# Minibinder design against a YhcH/YjgK/YiaL family protein

The target is a YhcH/YjgK/YiaL family protein from Paenibacillaceae.

Target sequence: MIVGSISQWETQRQRMHPVLRKAIDYLAQQDMGTLEEGVYPVWGGELSARVMRYETKLKSEQPAEKHERYLDIHYVIEGEEIIGWKQDDGLNEPTQPYDAVNDFALYGDLQGERMMTLKPGMYMVLFPDDIHRPGLTESAVSKVRKVVMKVHVGLF

Starting binder sequence: GSFTERDRMREIQILIPDPDEKNARKEAEKKLKKKGKRIKKIERDADPLNMPTGGMFLVTAEPVR

Predicted structure:
């Protein structure tokens, strides 16, 4: 997992793998005030951006998830959310086994899960071995606008 | 093709946050009419972020004449 802020991207981008650099450069170049909800191809069929609005949930209401074919880059435009994280150590039993059509497995409680608050301009890279629980709040339900970039593992 | 002609001929994908397919279709039609597009395909989006409501549709849209 990698966490950073777009405000520091010019310093960080030279240390990133070229595929991640292309994805995060896309985020840095958007006029986020006018970017509409939808799914945008960025580079062929293997790199896309999903622009979404949603409401945060309590941890008990949101499953954790893991992917195999794509990695995620979560980028908060407006609002804030907590993303739970646990690196897969092979000791967590999914509540829903891997769905190869939709590229996810679902998890309930995760022992040793860590919580990360993402504020506007922050990004979080989640590799296939990163089990993550996005969209969380510890208090009141709040609105978030975010980009989730999907990056096919075959680009690496 | 020209840049403008290529843009008019592109398929696009939009996300509609509504758990009911009939409502999502109506909302998609309104948004797409403004863009000169029509629904080619509508499918429930399986993104776990929207669980447990199942509350989003992925709409693939194509140009109208």
């Amino acid at each position: 997992m990698i966490v950073g802020s777009i405000s520091q991207w010019e310093t960080q981008r030279q240390r990133m793998h070229p595929v991640l650099r292309k994805a995060i450069d896309y985020l840095a170049q958007q006029d986020m005030g006018t970017l509409e909800e939808g799914v945008y191809p960025v580079w062929g069929g293997e790199l896309s951006a999903r622009v979404m609005r949603y409401e945060t949930k309590l941890k008990s209401e949101q499953p954790a998830e893991k992917h195999e074919r794509y990695l995620d880059i979560h980028y908060v435009i407006e609002g804030e959310e907590i993303i739970g994280w646990k690196q897969d150590d092979g000791l967590n039993e999914p509540t829903q086994p891997y769905d190869a059509v939709n590229d996810f497995a679902l998890y309930g409680d995760l022992q040793g899960e860590r919580m990360m608050t993402l504020k506007p301009g922050m990004y979080m890279v989640l590799f296939p071995d990163d089990i993550h629980r996005p969209g969380l709040t510890e208090s009141a339900v709040s609105k978030v606008r975010k980009v989730v970039m999907k990056v096919h593992v075959g680009l690496f | 093709g020209s840049f403008t002609e290529r843009d008019r001929m592109r398929e696009i994908q939009i996300l509609i946050p509504d758990p009911d397919e009939k409502n999502a279709r109506k909302e998609a039609e309104k948004k797409l009419k403004k863009k000169g597009k029509r629904i080619k395909k509508i499918e429930r989006d399986a993104d776990p972020l929207n669980m447990p409501t199942g509350g989003m549709f992925l709409v693939t849209a194509e140009p109208v004449r």

All structures and binding outcomes here are computational predictions, and none has been measured.

Step 1. P17H+E27K+G54N changes the binder's first strand, second helix and a loop. Pro17 grazes target Glu37, while Glu27 and Gly54 have no lasting contact. The variant is predicted to bind far better than the start and becomes the template, the design on which further replacements are made. His17 rests against target Glu37 and hydrogen-bonds to it, while Lys27 and Asn54 stay free. The new bond is a plausible cause, though this step does not separate the replacements.

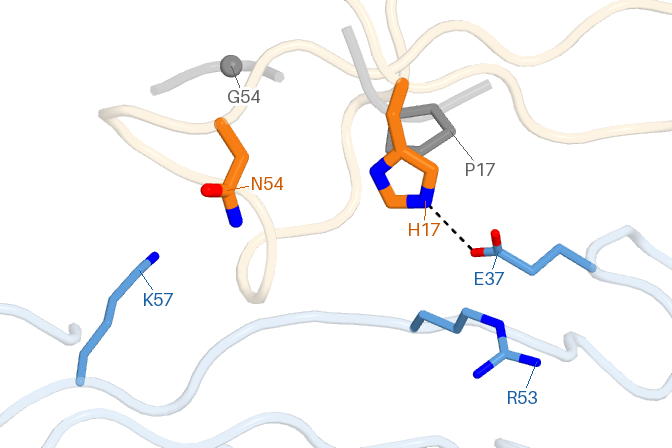
P17H and G54N with target Glu37, Arg53 and Lys57; old side chains are gray, new ones orange and target residues blue. Each close-up shows one of several predicted models, with close polar atoms joined by dashes; only those that persist from model to model count as bonds in the text.

Step 2. Q13F alters the first strand, where binder Gln13 lies against target Val39 and shares a backbone hydrogen bond with it. Predicted binding is about the same, so the template stays. Phe13 keeps both contacts and also reaches target Pro41. The backbone pairing probably matters more here than the side chain.

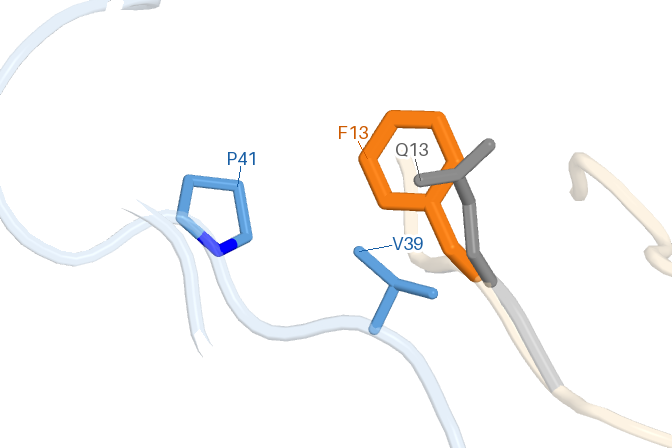
Q13F with target Val39 and Pro41.

Step 3. L49P falls in the third helix. Binder Leu49 nestles against target Met52, Tyr54 and Pro134, with a backbone hydrogen bond to Lys57. The variant is predicted to bind worse and is dropped. The binder shifts, and Pro49 holds no stable contact. Proline likely lacks the reach to cover this hydrophobic patch and may distort the helix.

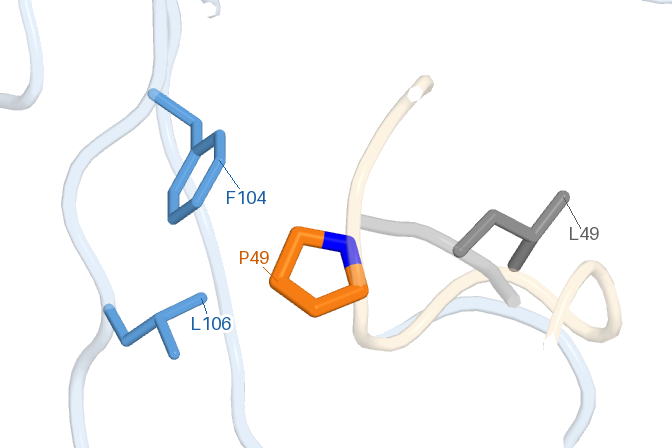
L49P with target Phe104 and Leu106, the old binder overlaid on the new pose.

Step 4. L58E puts an acid in the third strand, where binder Leu58 brushes target Val39. This is predicted to bind worse, and leucine stays. Glu58 only skims target Arg50, without a salt bridge. The contacts explain little, though an unpaired charge may be costly here.

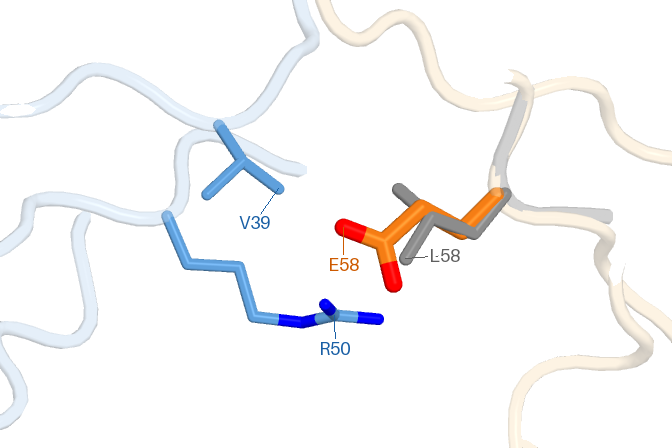
L58E with target Val39 and Arg50.

Step 5. L15D replaces a first-strand leucine lying against target Gly38 and Arg50. The design is predicted to bind far worse and is discarded. It cannot be placed reliably on the target, so its contacts are unknown. A short, charged side chain probably cannot supply the nonpolar packing of leucine.

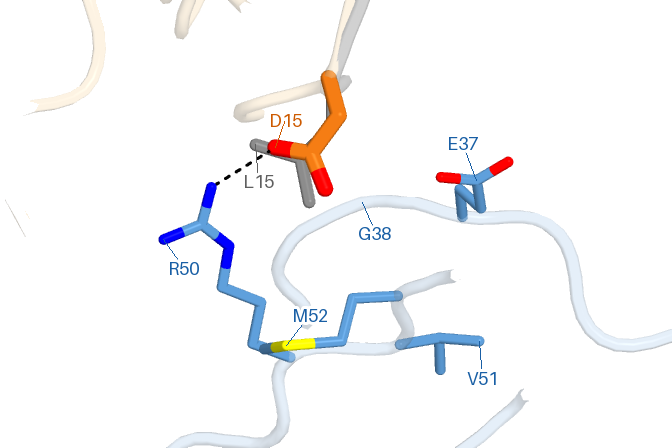
L15D with target Glu37, Gly38, Arg50, Val51 and Met52.

Step 6. D45S changes a binder loop aspartate that forms a salt bridge with target Arg50. Predicted binding is far worse, and the template is kept. No dependable bound arrangement emerges. Serine has no charge to offer the arginine, which suggests that the bridge anchors this loop.

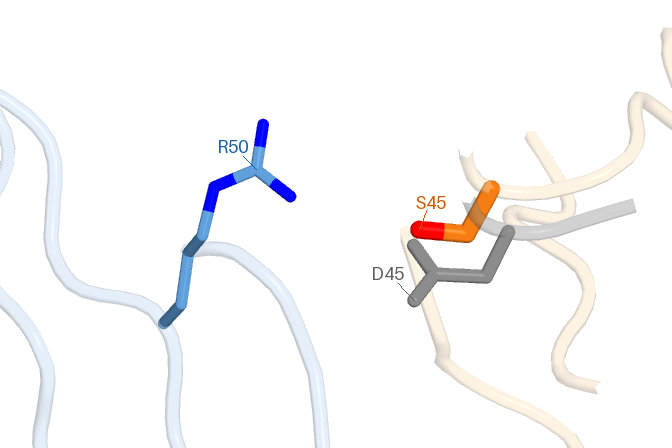
D45S with target Arg50.

Step 7. K35R+M51Y+M56E spans the second helix, third helix and third strand. Binder Lys35 forms a salt bridge with target Glu36, Met51 meets target Leu106 and bonds through its backbone to Lys57, and Met56 grazes target Arg50. The combination is predicted to bind far worse and is set aside. Arg35 loses the bridge, Tyr51 adds contact with target Pro63, and Glu56 pairs with target Arg50 but sits near Glu37. The lost bridge or repulsion between the acids could be responsible, but neither is isolated.

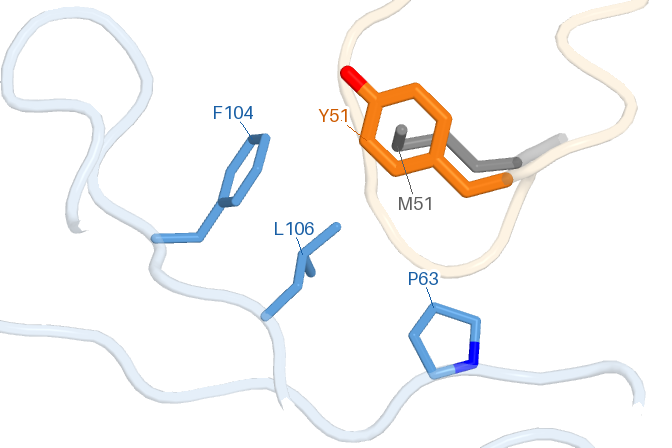
M51Y with target Pro63, Phe104 and Leu106.

Step 8. D45N swaps the loop aspartate paired with target Arg50 for an amide of similar size. The variant is predicted to bind far worse and is not kept. Asn45 still hydrogen-bonds to that arginine, but binder Asp47 also loses its salt bridge to it. Together with the serine result, this points to a need for negative charge at position 45.

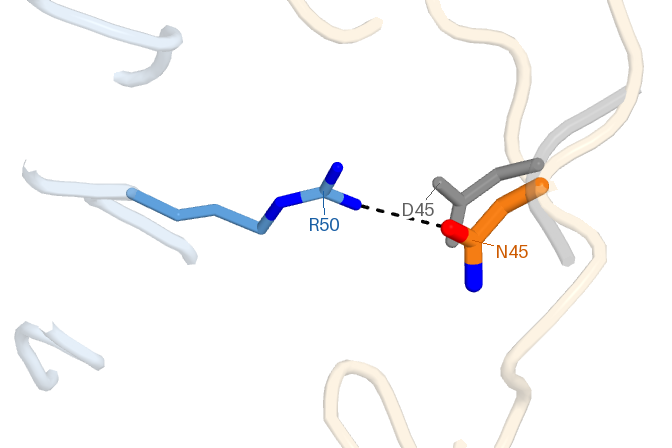
D45N with target Arg50.

Step 9. I14Y enlarges a first-strand residue in faint contact with target Glu37 and Gly38. Predicted binding is essentially unchanged, and the template stands. Tyr14 only skims those residues and target Glu36. Contacts appear elsewhere, including a salt bridge from binder Lys31 to target Glu36, but bring no clear benefit. Position 14 seems peripheral.

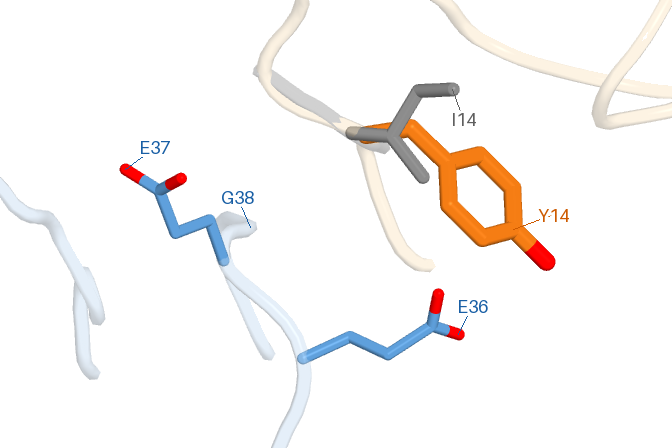
I14Y with target Glu36, Glu37 and Gly38.

Step 10. K35T+A46S+L49F alters the lysine paired with target Glu36, a loop alanine resting on target Asn102, and the leucine on target Met52, Tyr54 and Pro134. The result is predicted to bind worse and is dropped. Thr35 loses contact, while Ser46 adds a hydrogen bond to target Asn102. Phe49 extends to target Gln62 and Gly135 but gives up the backbone bond to Lys57. The losses may outweigh the added contacts, although no single replacement can be blamed.

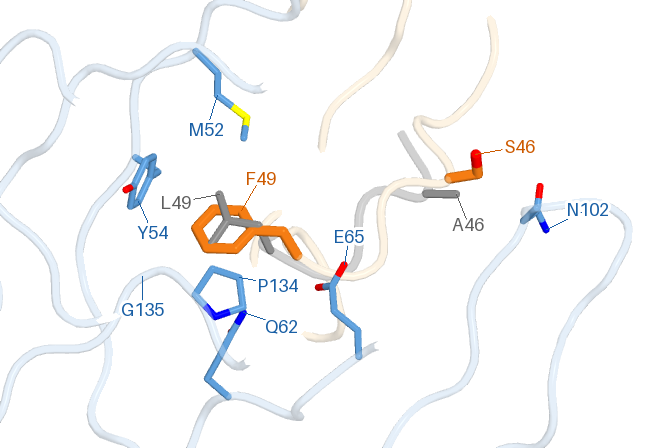
L49F and A46S with target Met52, Tyr54, Gln62, Glu65, Asn102, Pro134 and Gly135.

Step 11. K35I+D47P+L58A changes the lysine paired with target Glu36, the leucine beside target Val39, and a loop aspartate that bridges to target Arg50 while lying near Glu65. The design is predicted to bind far worse, leaving the template in place. Its position on the target is uncertain. Removing charged partners and constraining the loop with proline could both contribute.

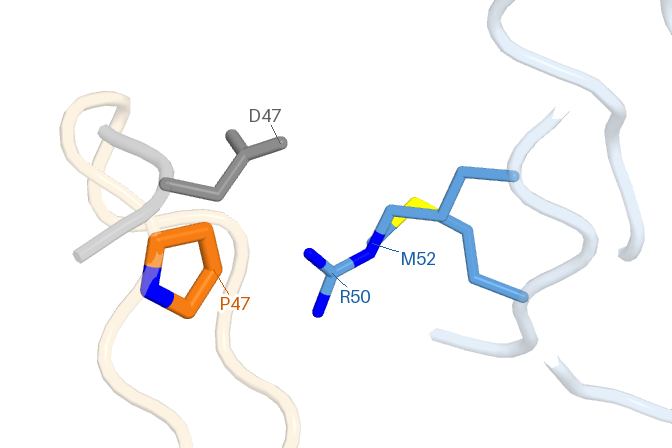
D47P with target Arg50 and Met52.

Step 12. P52G replaces a third-helix proline that lightly touches target Lys57 and Glu61. The variant is predicted to bind better and becomes the template. Gly52 has no persistent contact in this model, so contacts do not explain the gain. A more flexible backbone may help neighboring residues settle.

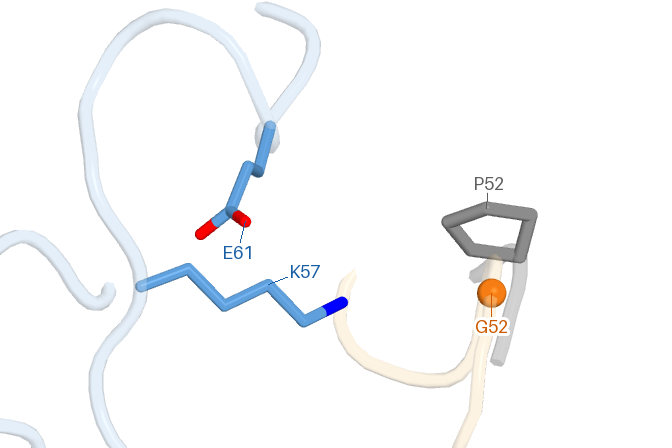
P52G with target Lys57 and Glu61.

Step 13. G1N changes the binder's first residue, which has no regular contact with the target. Predicted binding stays level, and glycine is retained. Asn1 is equally unengaged, as expected of a terminus away from the interface.

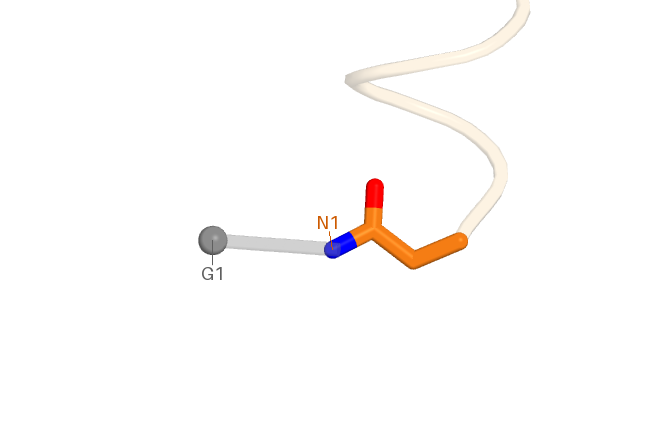
G1N, with the old binder overlaid on the new pose and no target residue near enough to draw.

Step 14. D45E lengthens the loop acid paired with target Arg50. This is predicted to bind worse, so aspartate stays. Glu45 keeps the salt bridge, but binder Leu49 loses its backbone bond to target Lys57, and binder Met51 leaves target Phe104 and Leu106. The penalty is smaller than with serine or asparagine, suggesting that charge matters most and that aspartate's length helps position the adjoining helix.

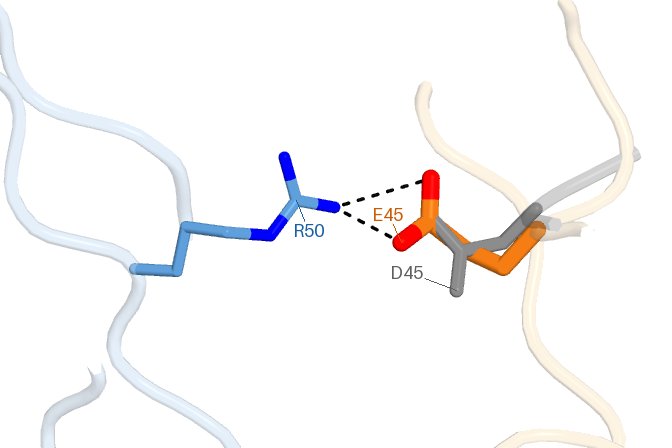
D45E with target Arg50.

Step 15. A46H puts a ring on the loop residue resting against target Asn102. The variant is predicted to bind about as well and is not adopted. His46 lies on the same asparagine, so there appears to be room for bulk but little reward for it.

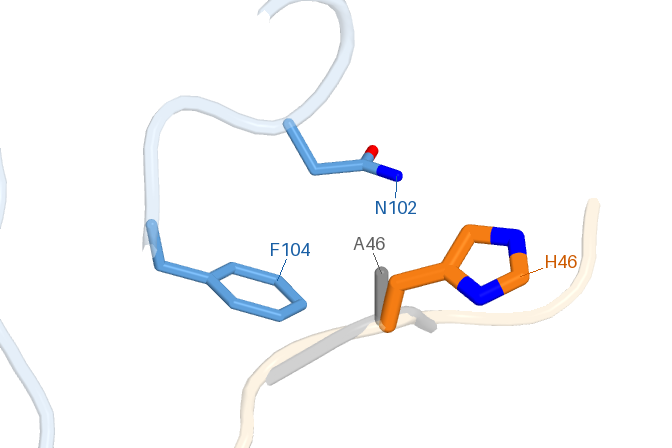
A46H with target Asn102 and Phe104.

Step 16. N50A trims a third-helix asparagine with no sustained target contact. The design is predicted to bind better and becomes the template. Ala50 only grazes target Met52, but binder Leu15 gains contact with target Glu37 and Met52, and binder Thr53 with target Tyr54. Meanwhile, binder Leu49 loses its bond to target Lys57, and binder Met51 leaves target Phe104 and Leu106. Those same losses occur in step 14, so they probably do not explain that result alone. Alanine favors helices and may act by adjusting how this segment sits.

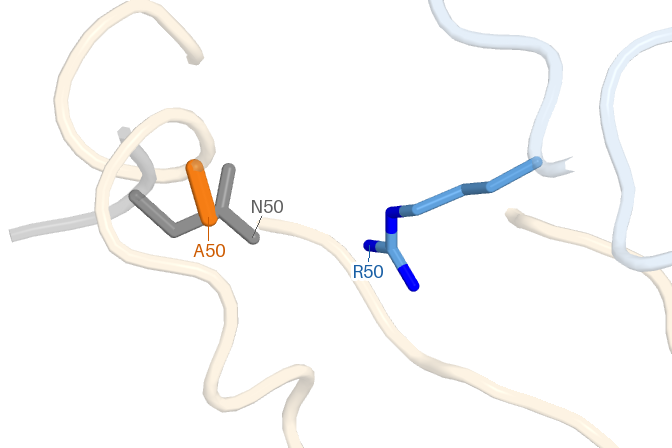
N50A with target Arg50.

Step 17. F3L+Q13E+D47I changes a first-helix phenylalanine outside the interface, the glutamine paired with target Val39, and the aspartate bridging to target Arg50 near Glu65. The combination is predicted to bind worse and is discarded. Leu3 stays free, and Glu13 keeps the strand contacts. Ile47 trades the bridge for packing against target Arg50 and Met52. Losing the bridge may cost more than relieving the repulsion from target Glu65 returns, but the other replacements cannot be excluded.

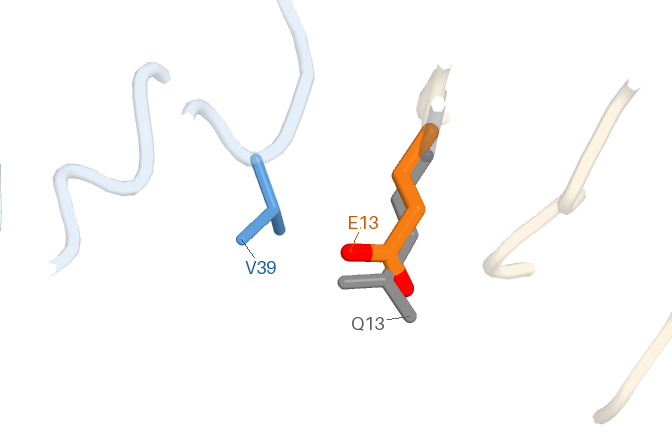
Q13E with target Val39.

Step 18. H17Q replaces the first-strand histidine that lies on target Glu37 and hydrogen-bonds to it. The variant is predicted to bind far worse, and histidine stays. Gln17 bonds instead to the backbone of target Arg53, and binder Leu15 loses contact with target Glu37 and Met52. Histidine's combination of a flat ring and a hydrogen-bond donor seems to suit this site, which supports a role for it in step 1.

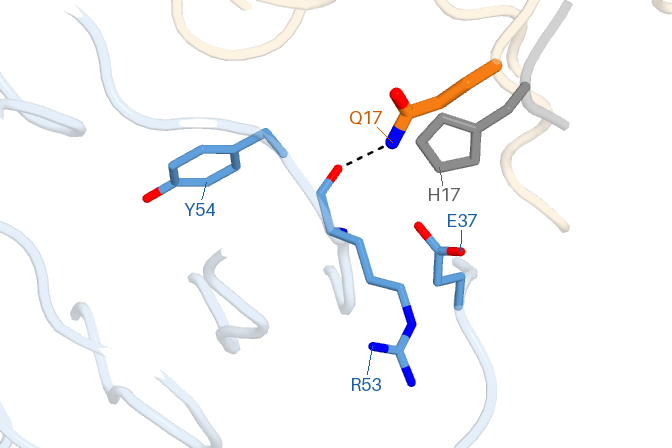
H17Q with target Glu37, Arg53 and Tyr54.

The best design overall carries P17H+E27K+N50A+P52G+G54N. It is predicted to bind far better than the start, with a confidently modelled interface.

Final binder sequence: GSFTERDRMREIQILIHDPDEKNARKKAEKKLKKKGKRIKKIERDADPLAMGTNGMFLVTAEPVR

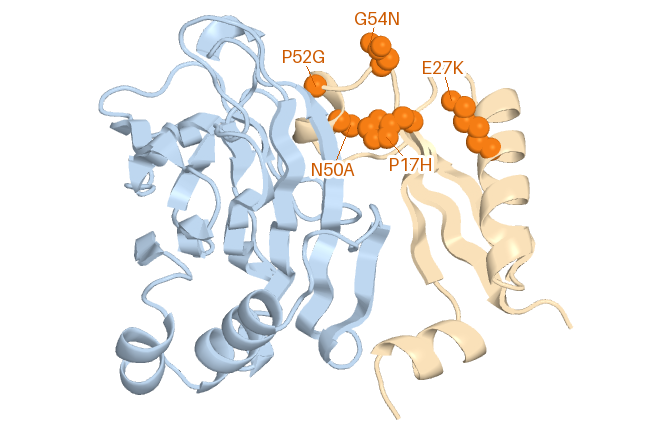
The final complex, with the target pale blue, the binder pale orange and side chains that differ from the start as orange spheres.

The predictions favor a binder whose first strand pairs with the backbone of target Val39, with leucine at position 15 packed against target Glu37, Gly38 and Met52, and histidine at 17 bonded to target Glu37. They also favor a short acid at 45 for target Arg50, and a hydrophobic side chain such as leucine at 49 for target Met52, Tyr54 and Pro134. Alanine at 50 and glycine at 52 seem to help indirectly. The salt bridges from binder Lys35 to target Glu36 and from binder Asp47 to target Arg50 look worth keeping, though these positions are changed only in combinations. Binder positions 1, 13, 14 and 46 tolerate the single replacements tried. The changes to avoid are an acid at 15 or 58, glutamine at 17, a neutral or longer residue at 45, and proline at 49.